# Redesigning a minibinder for a MarR family regulator

The target is a DNA-binding MarR family transcriptional regulator from Burkholderiaceae: MTHAENVSDLVILGNLVQEFVNHVSHTQGKTLAALTDASVTLQQVLLLRRLASSSESTPSALAEQMHMSLPAVSQMVERLFQLDLVSRIDSPDDRRKKQLSVTRHGRALLRRIAEARTADYAAGIASLSPGVRTALARVLEDALKEL

The starting binder has 77 residues: SDLDKVKSIAKGMIAREMDPSVGKKLLEDIIENTDDPIVRELAKQIKAFINTNADDDEDSQKRLIYWLRIFYFWFLN

Predicted complex (target, then binder):
Amino acid sequence: MTHAENVSDLVILGNLVQEFVNHVSHTQGKTLAALTDASVTLQQVLLLRRLASSSESTPSALAEQMHMSLPAVSQMVERLFQLDLVSRIDSPDDRRKKQLSVTRHGRALLRRIAEARTADYAAGIASLSPGVRTALARVLEDALKEL
Amino acid sequence: SDLDKVKSIAKGMIAREMDPSVGKKLLEDIIENTDDPIVRELAKQIKAFINTNADDDEDSQKRLIYWLRIFYFWFLN
Repeated sequence: MTHAENVSDLVILGNLVQEFVNHVSHTQGKTLAALTDASVTLQQVLLLRRLASSSESTPSALAEQMHMSLPAVSQMVERLFQLDLVSRIDSPDDRRKKQLSVTRHGRALLRRIAEARTADYAAGIASLSPGVRTALARVLEDALKEL
Repeated sequence: SDLDKVKSIAKGMIAREMDPSVGKKLLEDIIENTDDPIVRELAKQIKAFINTNADDDEDSQKRLIYWLRIFYFWFLN
């Protein structure tokens, strides 16, 4: 395959990926409904998800990681406390030092959001034939191993 | 449609073609007047990003655009 053909193939594939993602992502009604029902914003859910995946996070680190100001993170964390989605627990290293933890209610919310988002993606691919869906899953699994 | 208006407002702010204060007022009008509860919630979510990044400095505008792009990808593409 020549250099010109390799570049053309990558551009073609890039366009196909973009068109596919746009198609399957346009039905996000269940995800939005789940946010509305829980009275949370996308930022709050993504902050909560980051806390659930990390054992140690400071407000300053969260502000940097989330592209948010420190006051905005502090306000958002306080809202999550009010909703009983996060709590403060003792650090294993120092019982006087507190760290943020996601509550059982917070983890349940994250599961509902993830399920809603999966359902919205499933709706987006529902018109694909079973054979195409099986082949796509196999290729995506292989591709994700290389990335 | 009201959804197209919300999309256009978000795109304008992302491109720095619309001032966030103008975008906020347009979204408030949509929130008050739309018959579509999905559109209303989308507009409310974008308004919240504007409110948390209201300062008139470059860092606040960069943060707003960052979150508008994520929100657009999730809900408006």

The site includes a hydrophobic patch formed by target L32, L35, L42 and L46, with polar Q43 nearby and a second stretch running from M66 to S69. The binder presents helices 3 and 4 to this surface. All structures and binding outcomes here are predictions from modeled interfaces, not measurements.

## 1. F49K

With F49K, the binder is predicted to bind much worse than the start. Its F49, on helix 3, rests against target Q43, but with lysine there the complex cannot be modeled reliably. A flexible, charged side chain is probably a poor substitute for the flat, nonpolar ring.

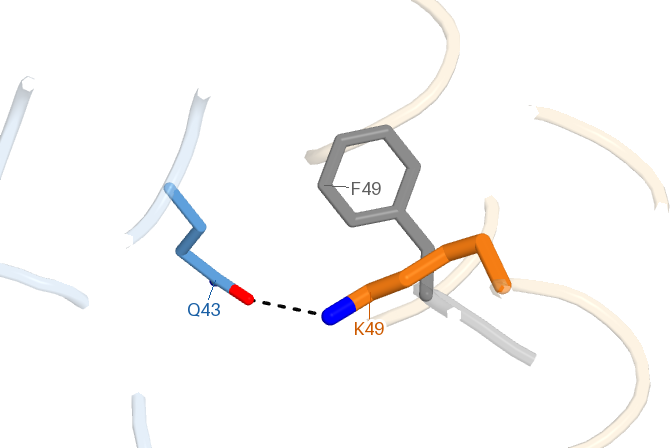
F49K beside target Q43, with the old side chain gray, the new one orange and target residues blue. Only one of the repeated predictions is pictured each time, with dashes for its possible hydrogen bonds; the text goes by what most predictions agree on, which may be fewer bonds.

## 2. Y66F/F75Y

This helix 4 pair is predicted to bind worse than the start. Binder position 66 still meets target H67 without its hydroxyl. Binder F75 lies against target T31, L32, L35 and L42, whereas tyrosine only grazes H26 and L42. The added hydroxyl may suit that greasy patch poorly, though the changes aren't separated here.

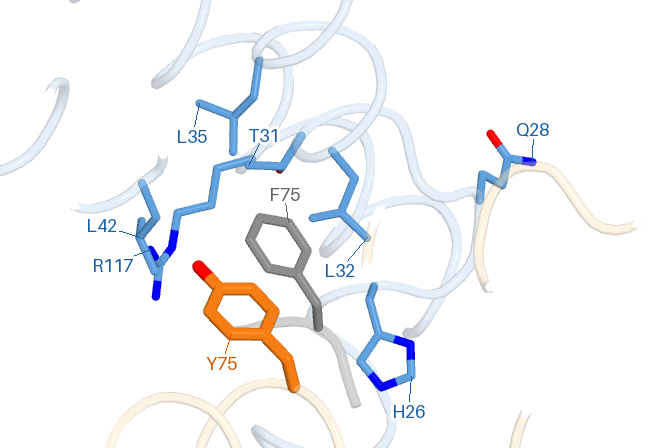
F75Y among target H26, T31, L32, L35 and L42.

## 3. F49A/Y66F/F75Y

Predicted binding is much worse for F49A/Y66F/F75Y than for the start, and no dependable binding geometry emerges. Only F49A distinguishes it from variant 2, which again suggests that the binder needs its ring against target Q43.

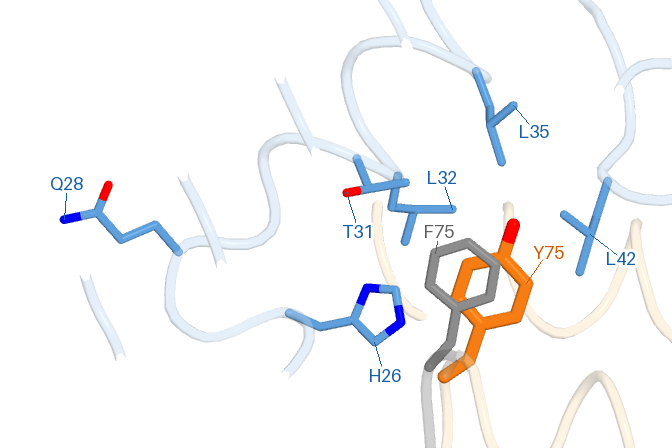
F75Y with target T31, L32, L35 and L42.

## 4. N51E/R63H

N51E/R63H is predicted to bind better and becomes the best design so far. Binder position 51, on helix 3, makes no lasting target contact as either residue. On helix 4, H63 keeps the arginine's contacts with target H67 and M68 but drops S69. A compact ring may fit better there, but the contacts don't explain the gain, and both changes carry forward.

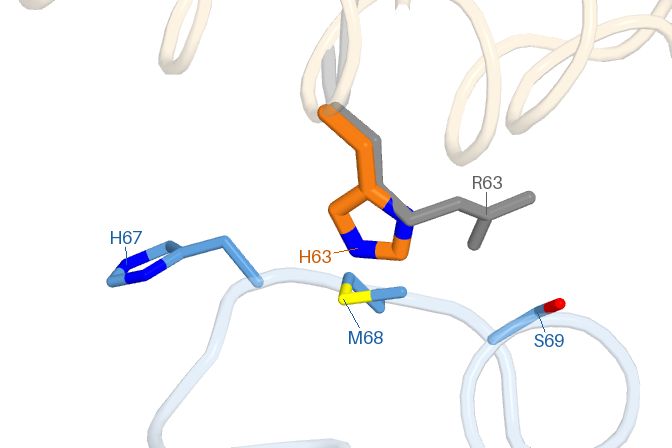
R63H next to target H67, M68 and S69.

## 5. F75Y

On its own, F75Y is predicted to bind much worse than variant 4. The tyrosine keeps target L32 and picks up H26, including a backbone hydrogen bond, but gives up T31 and L35. Neighboring binder W74 also loses target L42 and R117. The hydroxyl seems to disturb how both rings sit.

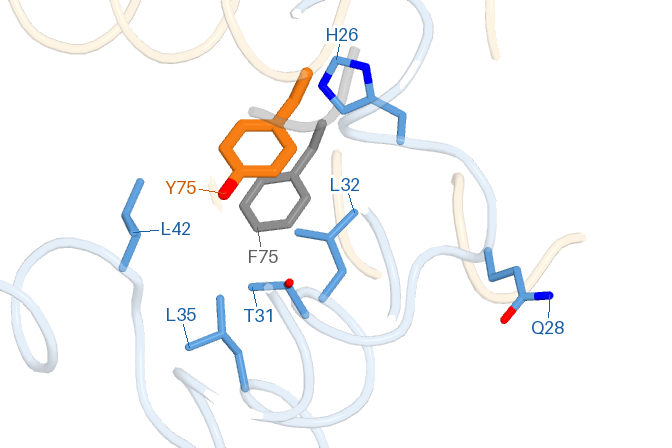
F75Y near target H26, T31, L32 and L35.

## 6. E41A

Trimming binder E41 to alanine gives a variant predicted to bind better, and it takes over as the best design so far. This helix 3 position keeps its contact with target L32 and loses T36. Alanine favors helices and removes a charge from beside a leucine, and either could help.

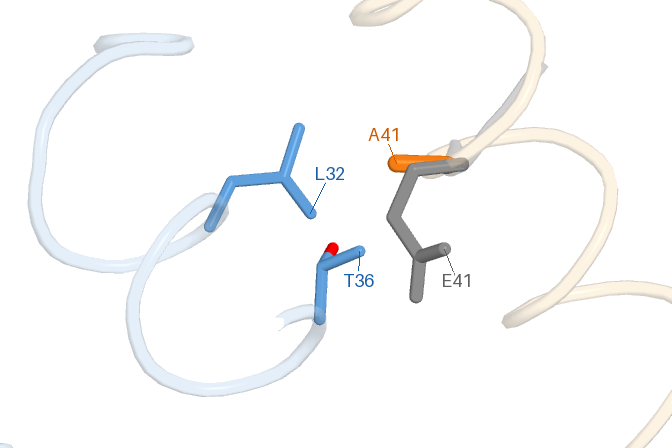
E41A against target L32 and T36.

## 7. A41T

A41T is predicted to bind much worse than variant 6. Both residues touch target L32, so the contacts offer no explanation. Unlike alanine and glutamate, threonine branches at the beta carbon, which could strain the helix or crowd the interface.

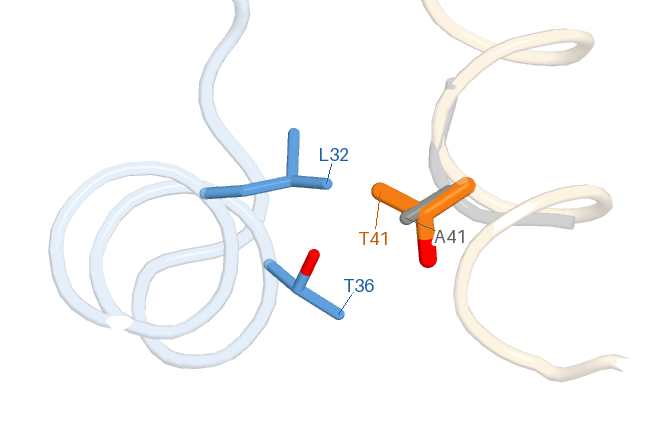
A41T beside target L32 and T36.

## 8. I38K/H63E

The I38K/H63E variant is predicted to bind worse than variant 6. Binder position 38, on helix 3, only brushes target L32, and lysine adds a faint touch on Q28. Binder E63 keeps target M68 and gains a hydrogen bond to the S69 backbone, but leaves H67. Either new charge could be responsible.

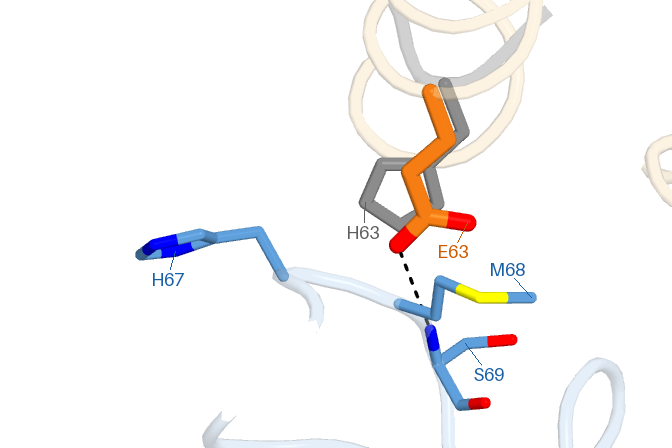
H63E with target H67, M68 and S69.

## 9. L42F/H63M/Y66Q

Together, these changes are predicted to bind much worse than variant 6, and the binder's placement becomes uncertain. Its L42, on helix 3, had met target L32, while its H63 and Y66 both lay against target H67. Crowding by phenylalanine and the loss of two rings are both plausible causes.

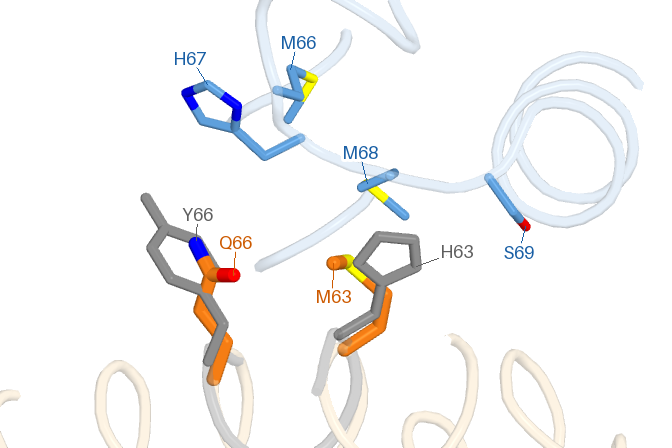
H63M and Y66Q along target M66, H67, M68 and S69.

## 10. L3N

L3N leaves predicted binding about the same and isn't kept. Neither residue at this helix 1 position holds a contact with the target. A hydrogen bond appears elsewhere, between binder T52 and target Q43, without evident benefit.

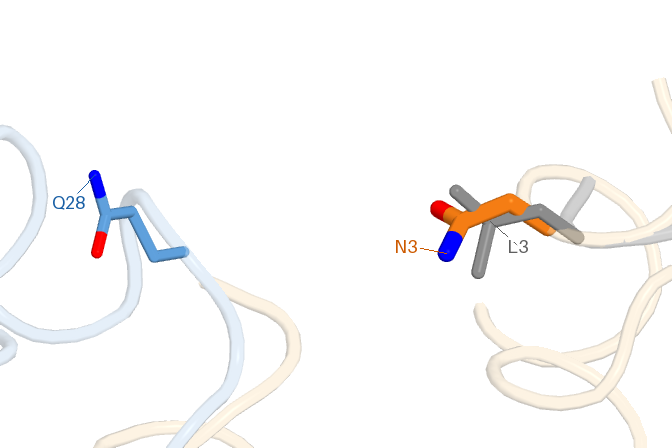
L3N with target Q28.

## 11. V39A/N53H/F73G

V39A/N53H/F73G is predicted to bind better than variant 6, making it the best design so far. Binder N53, in the loop after helix 3, hardly reaches target Q43, but histidine hydrogen-bonds to it and lies against M68. Binder position 39 stays off the interface, while F73G trades packing on target V21 for a light touch on S25. Histidine's polar ring is an appealing explanation, but no change is isolated, and all three carry forward.

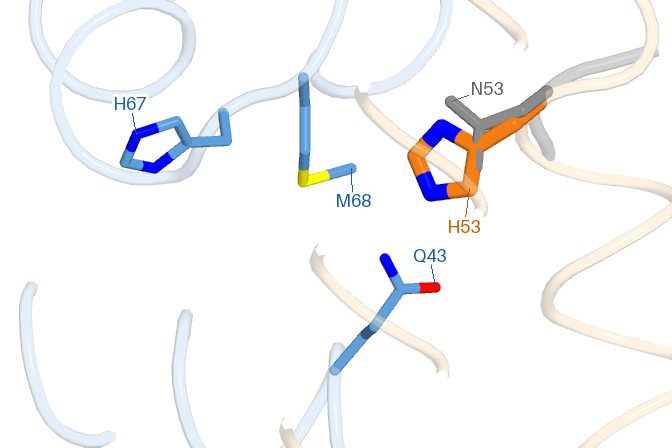
N53H near target Q43, H67 and M68.

## 12. F49H/F75L

Against variant 11, F49H/F75L is predicted to bind much worse. Binder H49 stays on target Q43 and even adds a hydrogen bond. However, binder L75 leaves target T31, L32 and L35 and merely skims H26, while binder W74 loses target L46. Lost hydrophobic packing probably outweighs the new bond, though H49 may also do harm.

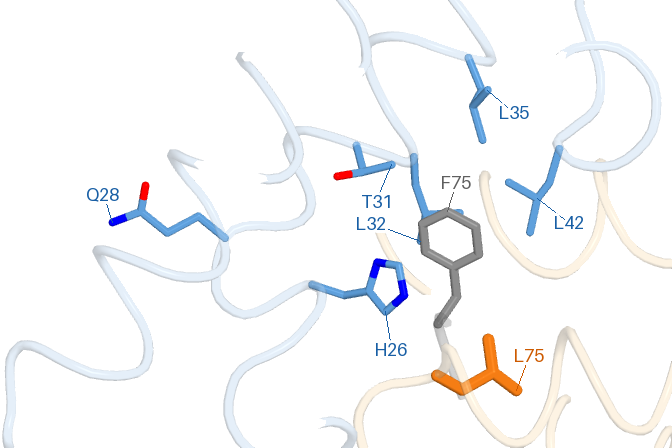
F75L with target H26, T31, L32 and L35.

## 13. H63T/W67Y/W74F

These helix 4 changes are predicted to bind much worse than variant 11. Binder T63 hydrogen-bonds to the target H67 backbone. Binder Y67 preserves the tryptophan's packing on target Q43, L46 and M66, and its bond to the M66 backbone. The conspicuous loss is at binder position 74, where tryptophan spans target T31, L42, L46 and R117 but phenylalanine reaches only R117. The smaller ring is a likely, though unproven, cause.

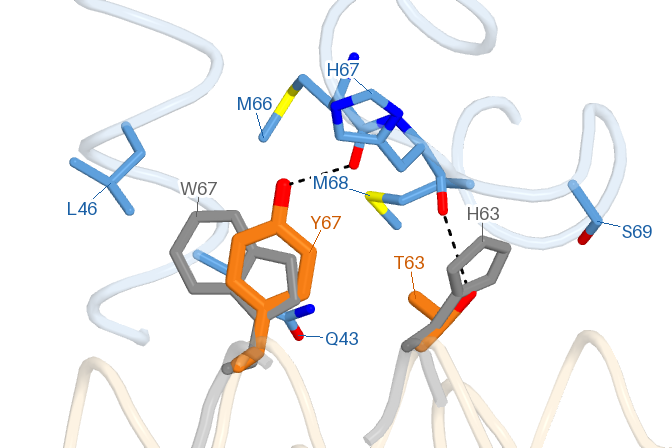
W67Y and H63T among target Q43, L46, M66, H67 and M68.

## 14. D4E

D4E is predicted to bind about as well as variant 11, which stays in place. It keeps the same charge at a helix 1 position with no persistent target contact.

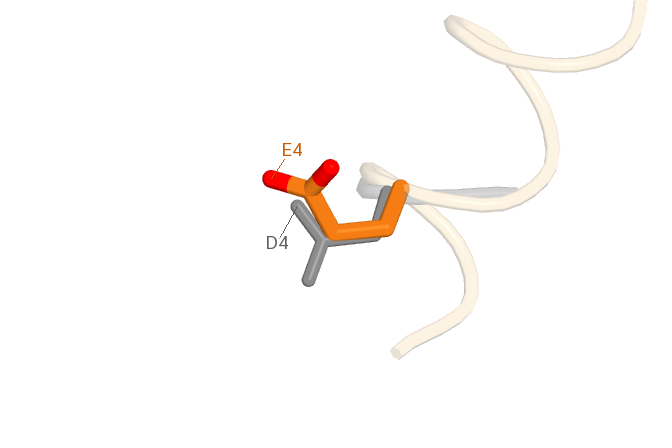
D4E, with no target residue close enough to draw.

## 15. I38L/Y66G

With I38L/Y66G, the design is predicted to bind much worse than variant 11. Binder L38 grazes target L32 just as isoleucine does, but G66 loses target H67, and binder H53 slips off target Q43 and M68. Glycine removes a ring and tends to loosen helices, so it is the stronger suspect.

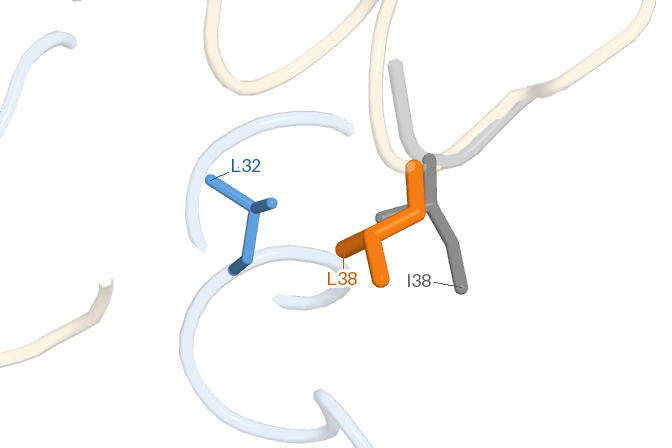
I38L beside target L32.

## 16. I38K/H63K

This pair of lysines is predicted to bind much worse than variant 11. Binder K38 still just brushes target L32, and K63 keeps target H67 and M68, yet binder H53 again loses target Q43 and M68. The changes may shift that loop indirectly. I38K also appears in variant 8, but never alone, so blame remains unassigned.

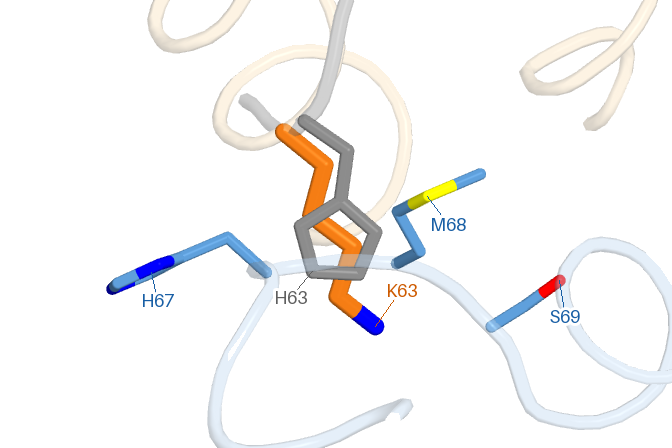
H63K next to target H67, M68 and S69.

## The resulting design

Variant 11 is the best overall. It carries V39A/E41A/N51E/N53H/R63H/F73G, has a confidently modeled interface and is predicted to bind much better than the start.

Final sequence: SDLDKVKSIAKGMIAREMDPSVGKKLLEDIIENTDDPIARALAKQIKAFIETHADDDEDSQKHLIYWLRIFYGWFLN

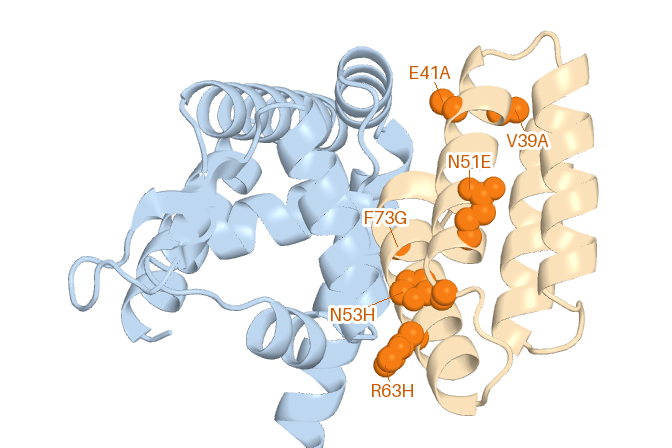
The final complex, with the target pale blue, the binder pale orange and side chains that differ from the start as orange spheres.

## What the predictions favor

This target appears to want large aromatics on its hydrophobic surface. Binder F75 covers target T31, L32 and L35, W74 reaches L42, L46 and R117, and W67 meets Q43, L46 and M66. Binder F71 and L42 add packing, and Q45 hydrogen-bonds to the backbone of target V40 and L42. The best evidence supports phenylalanine at binder positions 75 and 49, the latter facing target Q43, and a small alanine at 41 beside target L32.

Around target Q43, H67 and M68, the favored design uses rings: binder H53, H63 and Y66. These, like the tryptophans, were only varied alongside other changes, so their individual roles are less certain.

The predictions argue against a hydroxyl on the binder's ring at 75, lysine or alanine at 49 and threonine at 41. More tentatively, avoid shrinking W74, or placing glycine at 66 or lysine at 38. An extra hydrogen bond does not appear to make up for lost hydrophobic packing here.